Mutants of a minibinder against hemoglobin subunit alpha 1

The binder covered a mostly helical surface of hemoglobin subunit alpha 1 from the fish Eleginops maclovinus. The patch ran from an arginine and neighbouring valines on one side, across a largely nonpolar middle, to a loop and the beginning of another helix on the other.

Target sequence: SLSDKDKAAVKLLWSKISKSSDAIGNDALSRMIVVYPQTKTYFAHWPDLSPGSPHVKAHGKTVMGGIALAVSKIDDLRAGLLDLSEQHAYKLRVDPANFKILSHCILVVISMMFPKEFTPEAHVSLDKFLSGVSLALSERYR

Starting binder, 83 residues: MFSEEELKENRKIARKIMNFIVDLFETTLLQYGSIEAAEGGAKSHLKNLKEFAKKKGVTEDYKKLLKWFKKQAKKIKKEWRKR

The predicted pose of the binder on its target:
Amino acid sequence: SLSDKDKAAVKLLWSKISKSSDAIGNDALSRMIVVYPQTKTYFAHWPDLSPGSPHVKAHGKTVMGGIALAVSKIDDLRAGLLDLSEQHAYKLRVDPANFKILSHCILVVISMMFPKEFTPEAHVSLDKFLSGVSLALSERYR
Amino acid sequence: MFSEEELKENRKIARKIMNFIVDLFETTLLQYGSIEAAEGGAKSHLKNLKEFAKKKGVTEDYKKLLKWFKKQAKKIKKEWRKR
């Protein structure tokens, strides 16, 4: 249900934030761990959950890379996300609810880092896009 | 200028974004422990939503939502101070 206007808005916003992708991923994952402490159980095997720690940085980068792939495949998210959904379900043991929490944290971080670019219109389009990513990932494991 | 259907959609968007702003305020406060940071972040987004509301013919809805935001922010700060 992404319109052509939504796809254009997502692509434009992404072009403006992509150089900050690593920072966004690190900050979003760090926010999720602090604000939603129930999510810590999915990272119990990491020795250090503090902001900027090696595993937090690496996972944040992986998640943001997956979203960047989804942006490049925005016209057919299901097919473009097949490889990503295997990573999230298998290696990370993250269910769709946790991806929704992380996606929300990503929205918040982008809104704080890029308040001019994160207009109400861009916000709505990006939120719709991330919901589509979440759905595509969850359909892989039905 | 806006159809009834368009105004209904514009009101829905304004409500959704205000809910996001309340959550941004609360989660920023929890993450950084700073009322100043939470208020600063919310202020810029409230300004953007006000401009959207004017452009989309839903200024009265924005005024009601702003009152609701202020009530929520007050509750959130009160609960946070108890910790």

All structures and outcomes here came from computation, and none was measured.

In the starting model, the binder's first helix laid I13 and I17 against target V124 and P120, set F20 among target H104, L107, V108, S111, F118 and H123, and hydrogen-bonded to target R31 through T27, T28 and Q31. From the second helix, H45, N48 and F52 reached target S111, P115, P120 and E121. Each mutant was compared with the parent sequence, the best binder design up to that point.

The mutant I13M, I17S, L30I outperformed the starting sequence in silico by a wide margin. M13 kept the contact with target V124 and extended to E121, while S17 and I30 stayed on target P120 and V35, respectively. Binder K16 newly lay against target H123, V124 and D127. A smaller residue at 17 may have let the helix settle closer, though no mutation was tested alone. This became the parent sequence.

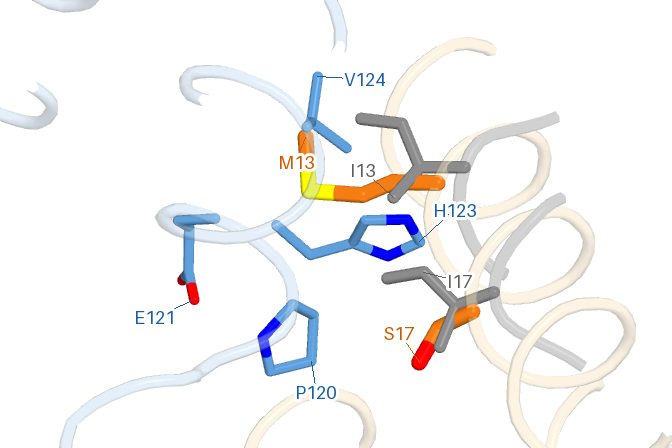
Binder I17S and I13M near target P120, E121, H123 and V124, with old side chains in gray, new ones in orange and target residues in blue. In every panel, a dashed line is a polar contact in that particular model; a bond that most other predictions lack is treated as absent in the text.

With K16H and T27S, predicted binding was essentially unchanged. Histidine traded the lysine's salt bridge to target D127 for hydrogen bonds to H123 and D127, and serine, like threonine, engaged target R31 and V35. Binder K56 gained a salt bridge to target E121, but binder D23 and Q31 lost hydrogen bonds. The exchanges seemed to cancel, and neither mutation was kept.

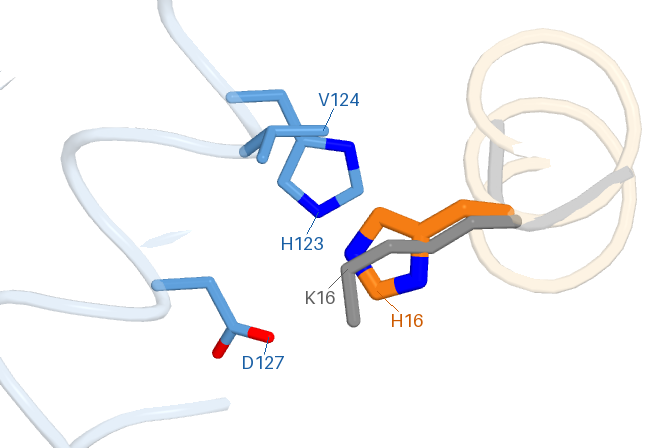
Binder K16H beside target H123, V124 and D127.

K16Y, L24I and N48M together performed on a par with the parent sequence in silico. Tyrosine gave up the salt bridge to target D127 and only grazed H123. I24 stayed on target V108, and M48 swapped a hydrogen bond to the target P115 backbone for contact with P120. New packing of binder T28 and H45 against target M112 may have offset the polar losses. The parent sequence stood.

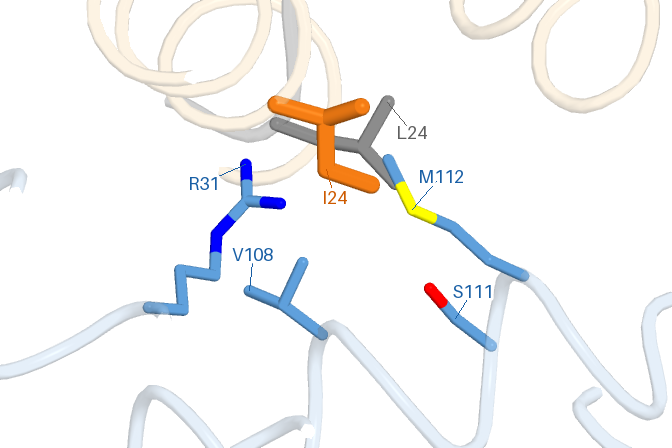
Binder L24I among target R31, V108, S111 and M112.

The mutant M13I, T27S was expected to be a stronger binder. Isoleucine at 13 rested on target P120 and V124, where methionine had met E121 and V124. S27 left target V35 but held R31, with a backbone hydrogen bond as well. Binder L24 reached target M112, and binder H45 reached target P115 and F118, although binder K16 lost its salt bridge. Since T27S had brought no gain alongside K16H, the branched residue at 13 seemed the likelier contributor, but it was not isolated. Both mutations were carried forward.

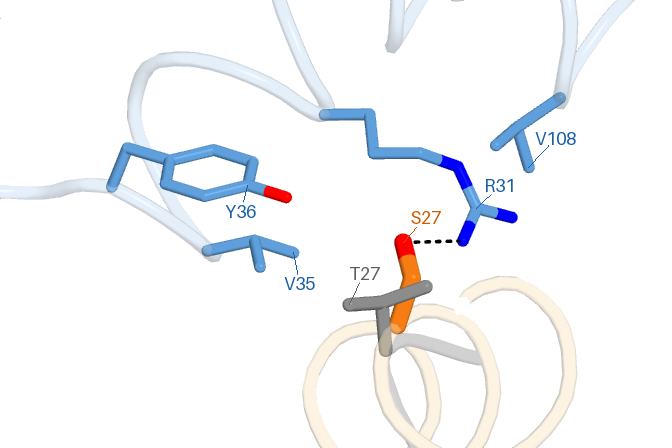
Binder T27S with target R31, V35, Y36 and V108.

For F2V, S17I and D23E, predicted binding was much weaker. Position 2, in a loop, had no lasting target contact either way, and E23 added a hydrogen bond to target H104. I17 touched target P120 as serine had, but binder I13 came off P120 and binder K16 moved from target V124 to D127. Extra bulk at 17 may have displaced its neighbours in this background. The mutant was dropped.

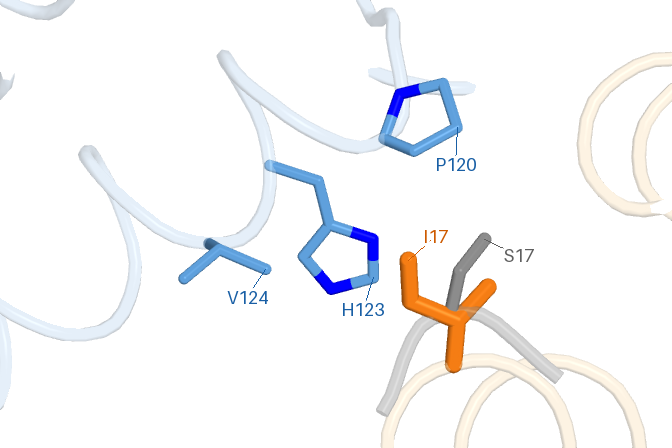
Binder S17I near target P120, H123 and V124.

D23G with Q31Y slightly outperformed the parent sequence in silico. Glycine all but gave up the aspartate's contact with target H104. Where glutamine had leaned only on target R31, tyrosine spread over S30, R31, V34 and V35, and binder T28 gained a hydrogen bond to that arginine. An aromatic ring suits valines and the long side chain of arginine, which plausibly outweighed the loss at 23. The pair entered the parent sequence.

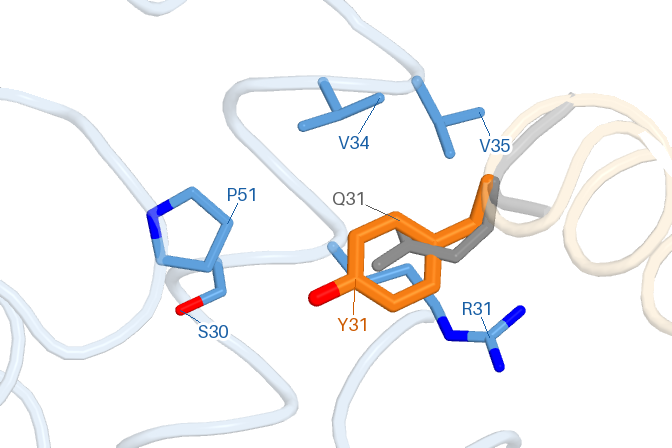
Binder Q31Y with target S30, R31, V34, V35 and P51.

Combining K16H and N48M left predicted binding about where it was. H16 only brushed target H123 and V124, whereas lysine had rested on V124. M48 lost the hydrogen bond to the target P115 backbone and instead lay along P115, F118 and T119. Nonpolar contact apparently could stand in for a polar one at this loop. Neither mutation was retained.

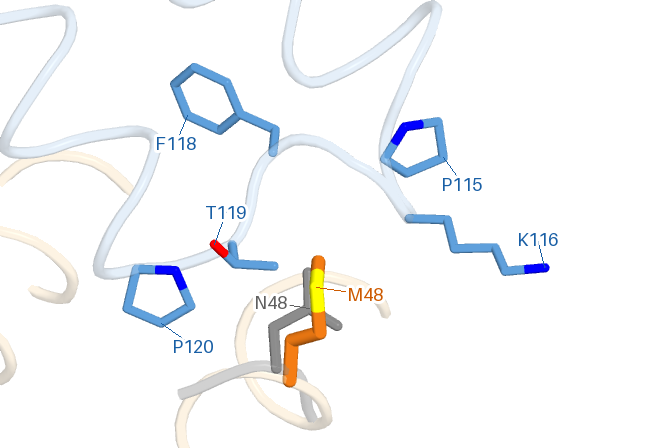
Binder N48M beside target P115, K116, F118, T119 and P120.

The mutant G41A, L46I was expected to bind about as well as the parent sequence. Neither second-helix position had been in steady contact with the target. Alanine came just within reach of target M112 and I46 remained off the interface, so there was probably little to gain or lose. The parent sequence was kept.

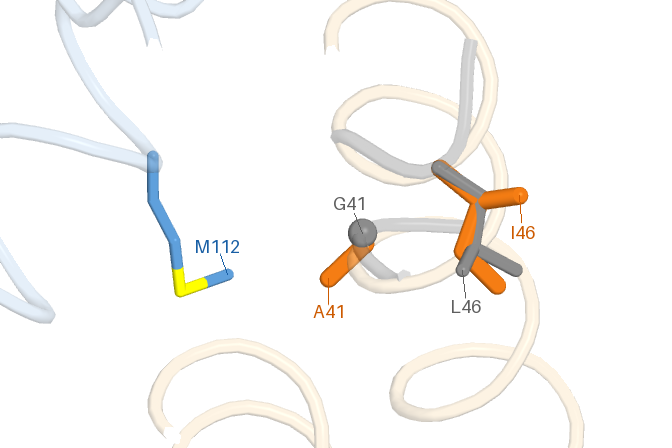
Binder G41A and L46I, shown with target M112.

G41F plus H45R also matched the parent sequence in silico. Unlike glycine, phenylalanine reached target M112, but binder L24 shifted from there to target V108. Arginine replaced the histidine's packing and its bond to the target S111 backbone with hydrogen bonds to the backbone of P115 and F118. Binder S27 lost its bond to target R31. Contacts seemed merely redistributed, and the pair was set aside.

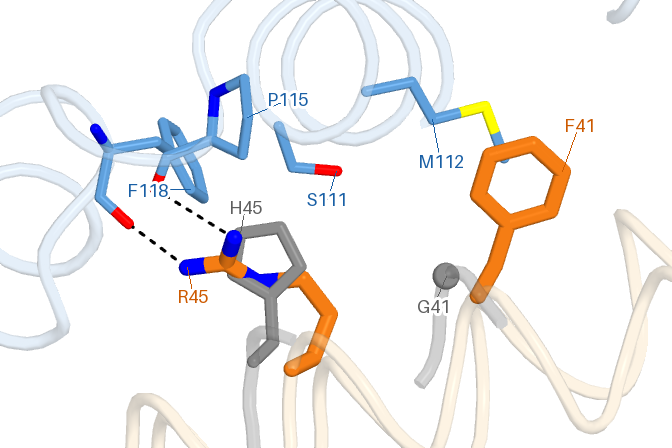
Binder H45R and G41F near target S111, M112, P115 and F118.

With S17I and Y31Q, the design was expected to be a far weaker binder. Glutamine hydrogen-bonded to target R31 but surrendered the tyrosine's cover of S30, V34 and V35. I17 sat on target P120, and again binder I13 lost that proline and binder K16 lost target V124. The recurring pattern suggested crowding at 17, although removing the ring could also have mattered. The parent sequence did not change.

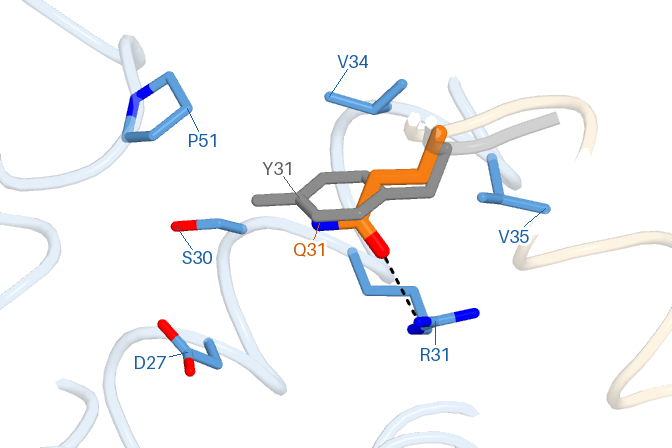
Binder Y31Q with target S30, R31, V34 and V35.

The K16H, Y31W mutant underperformed in silico. H16 kept target V124, added H123 and hydrogen-bonded to D127. Tryptophan reached target P51 but left V35, and binder T28 lost its hydrogen bond to target R31. Binder S17 and H45 also shed contacts. Because K16H had appeared in neutral mutants, a poorer fit of the larger ring was the more plausible cause. Both mutations were discarded.

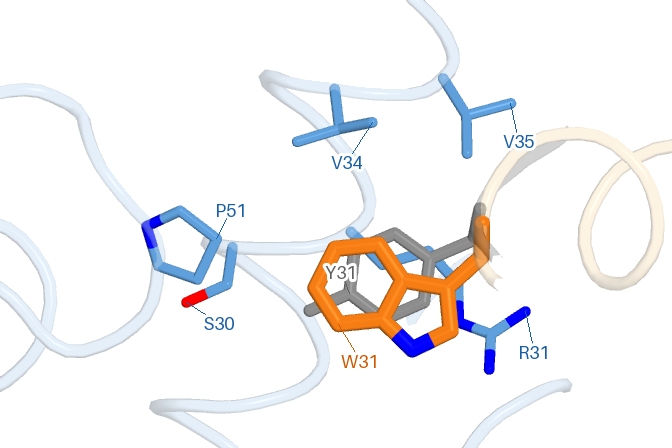
Binder Y31W against target S30, R31, V34, V35 and P51.

For S17I, Y31Q and H45Q, predicted binding was level with the parent sequence. Q31 again engaged only target R31, while I17 met target H123 as well as P120, and binder I13 lost its packing. Q45 kept the histidine's hold on target S111 but released P115 and F118. Only H45Q separated this from the much poorer S17I, Y31Q mutant, so it made up the deficit in that background. The contacts did not clearly show how. Nothing was carried forward.

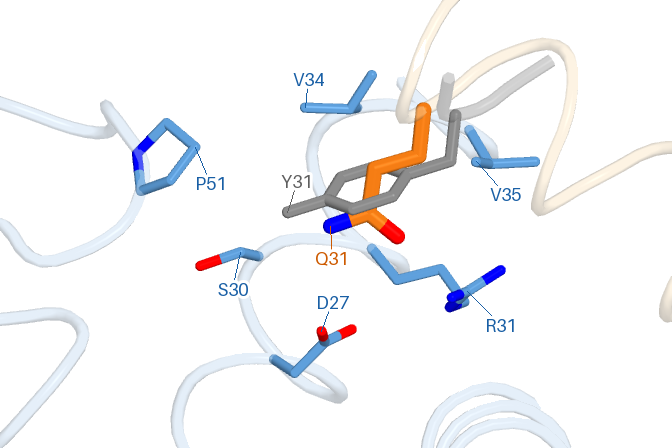
Binder Y31Q near target D27, S30, R31, V34, V35 and P51.

I13V and S17T made no appreciable difference in silico. Valine preserved the isoleucine's contacts with target P120 and V124. Threonine stayed on target P120 and added a hydrogen bond to H123, while binder K56 lost its salt bridge to target E121. Modest changes in size appeared tolerable at this pair of positions, and the parent sequence remained.

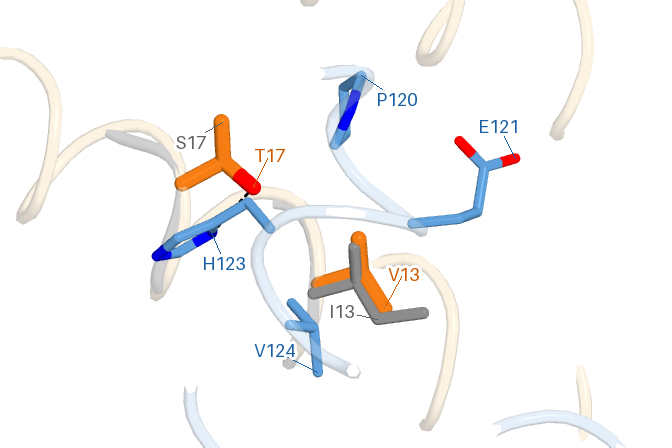
Binder I13V and S17T with target P120, E121, H123 and V124.

The mutant F20L, H45V, F52N was expected to be neither a stronger nor a weaker binder. Leucine kept target L107, F118 and H123 but lost H104, V108 and S111. V45 lost the histidine's hydrogen bond and scarcely reached target S111, while N52 stayed on target P120 and hydrogen-bonded to E121. The contacts did not explain why so much lost packing cost so little. The mutations were not adopted.

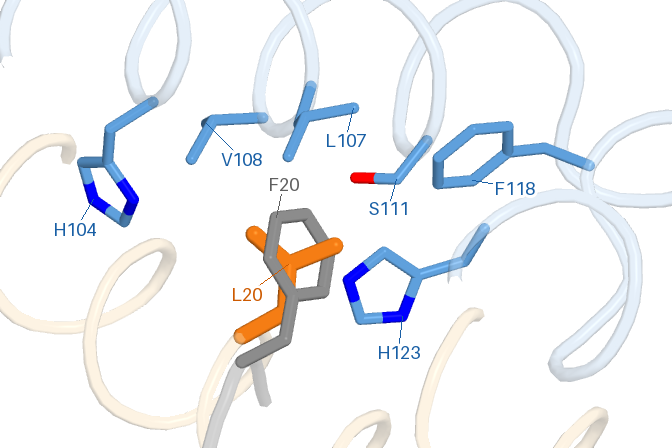
Binder F20L among target H104, L107, V108, S111, F118 and H123.

With N48K and F52W, predicted binding stayed much the same. Lysine kept the asparagine's hydrogen bond to the target P115 backbone. Tryptophan covered target P120 and E121 as phenylalanine had, adding a hydrogen bond to E121. Contacts lost by binder S17, L24 and T28 may have balanced that gain, and the parent sequence was retained.

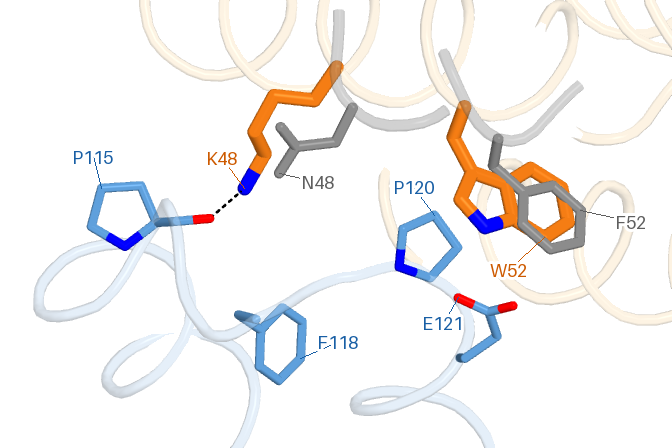
Binder F52W and N48K beside target P115, F118, P120 and E121.

The best design overall was the one produced by the D23G, Q31Y step. It differed from the start by I17S, D23G, T27S, L30I and Q31Y, position 13 having returned to isoleucine. Its interface was modelled with confidence, and its predicted binding was far stronger than that of the start.

Final binder: MFSEEELKENRKIARKSMNFIVGLFESTLIYYGSIEAAEGGAKSHLKNLKEFAKKKGVTEDYKKLLKWFKKQAKKIKKEWRKR

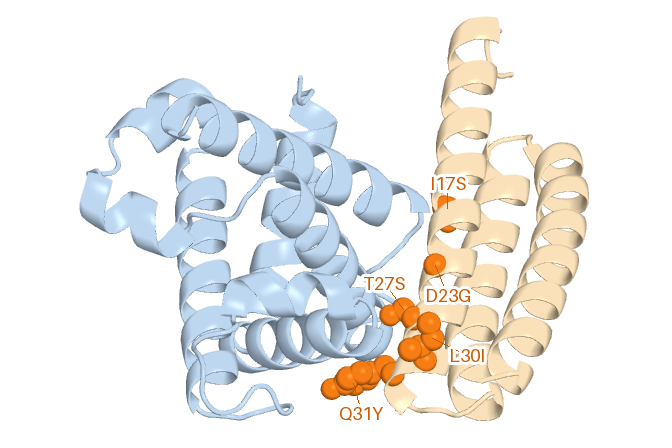
The whole final complex, with the target in pale blue, the binder in pale orange and side chains that differ from the start as orange spheres.

The predictions favored a binder whose first helix spanned the patch. At one end, that meant a branched nonpolar residue at 13 against target P120 and V124, beside a small serine or threonine at 17. In the middle, binder F20 and L24 covered the nonpolar surface around target L107, M112 and F118, with leucine tolerated at 20 in one combination. At the other end, hydroxyl-bearing residues at 27 and 28 hydrogen-bonded to target R31, while binder I30 and Y31 covered the nearby valines.

The second helix met target S111, P115, P120 and E121, chiefly through positions 45, 48 and 52, and accepted varied polar and nonpolar side chains there. A salt bridge to target D127 appeared dispensable, and extra hydrogen bonds did not reliably help. The predictions disfavored mutants with tryptophan at 31, and especially those with isoleucine at 17 while histidine occupied 45. Since mutations came in groups, these preferences were inferred from combinations and could shift with the surrounding sequence.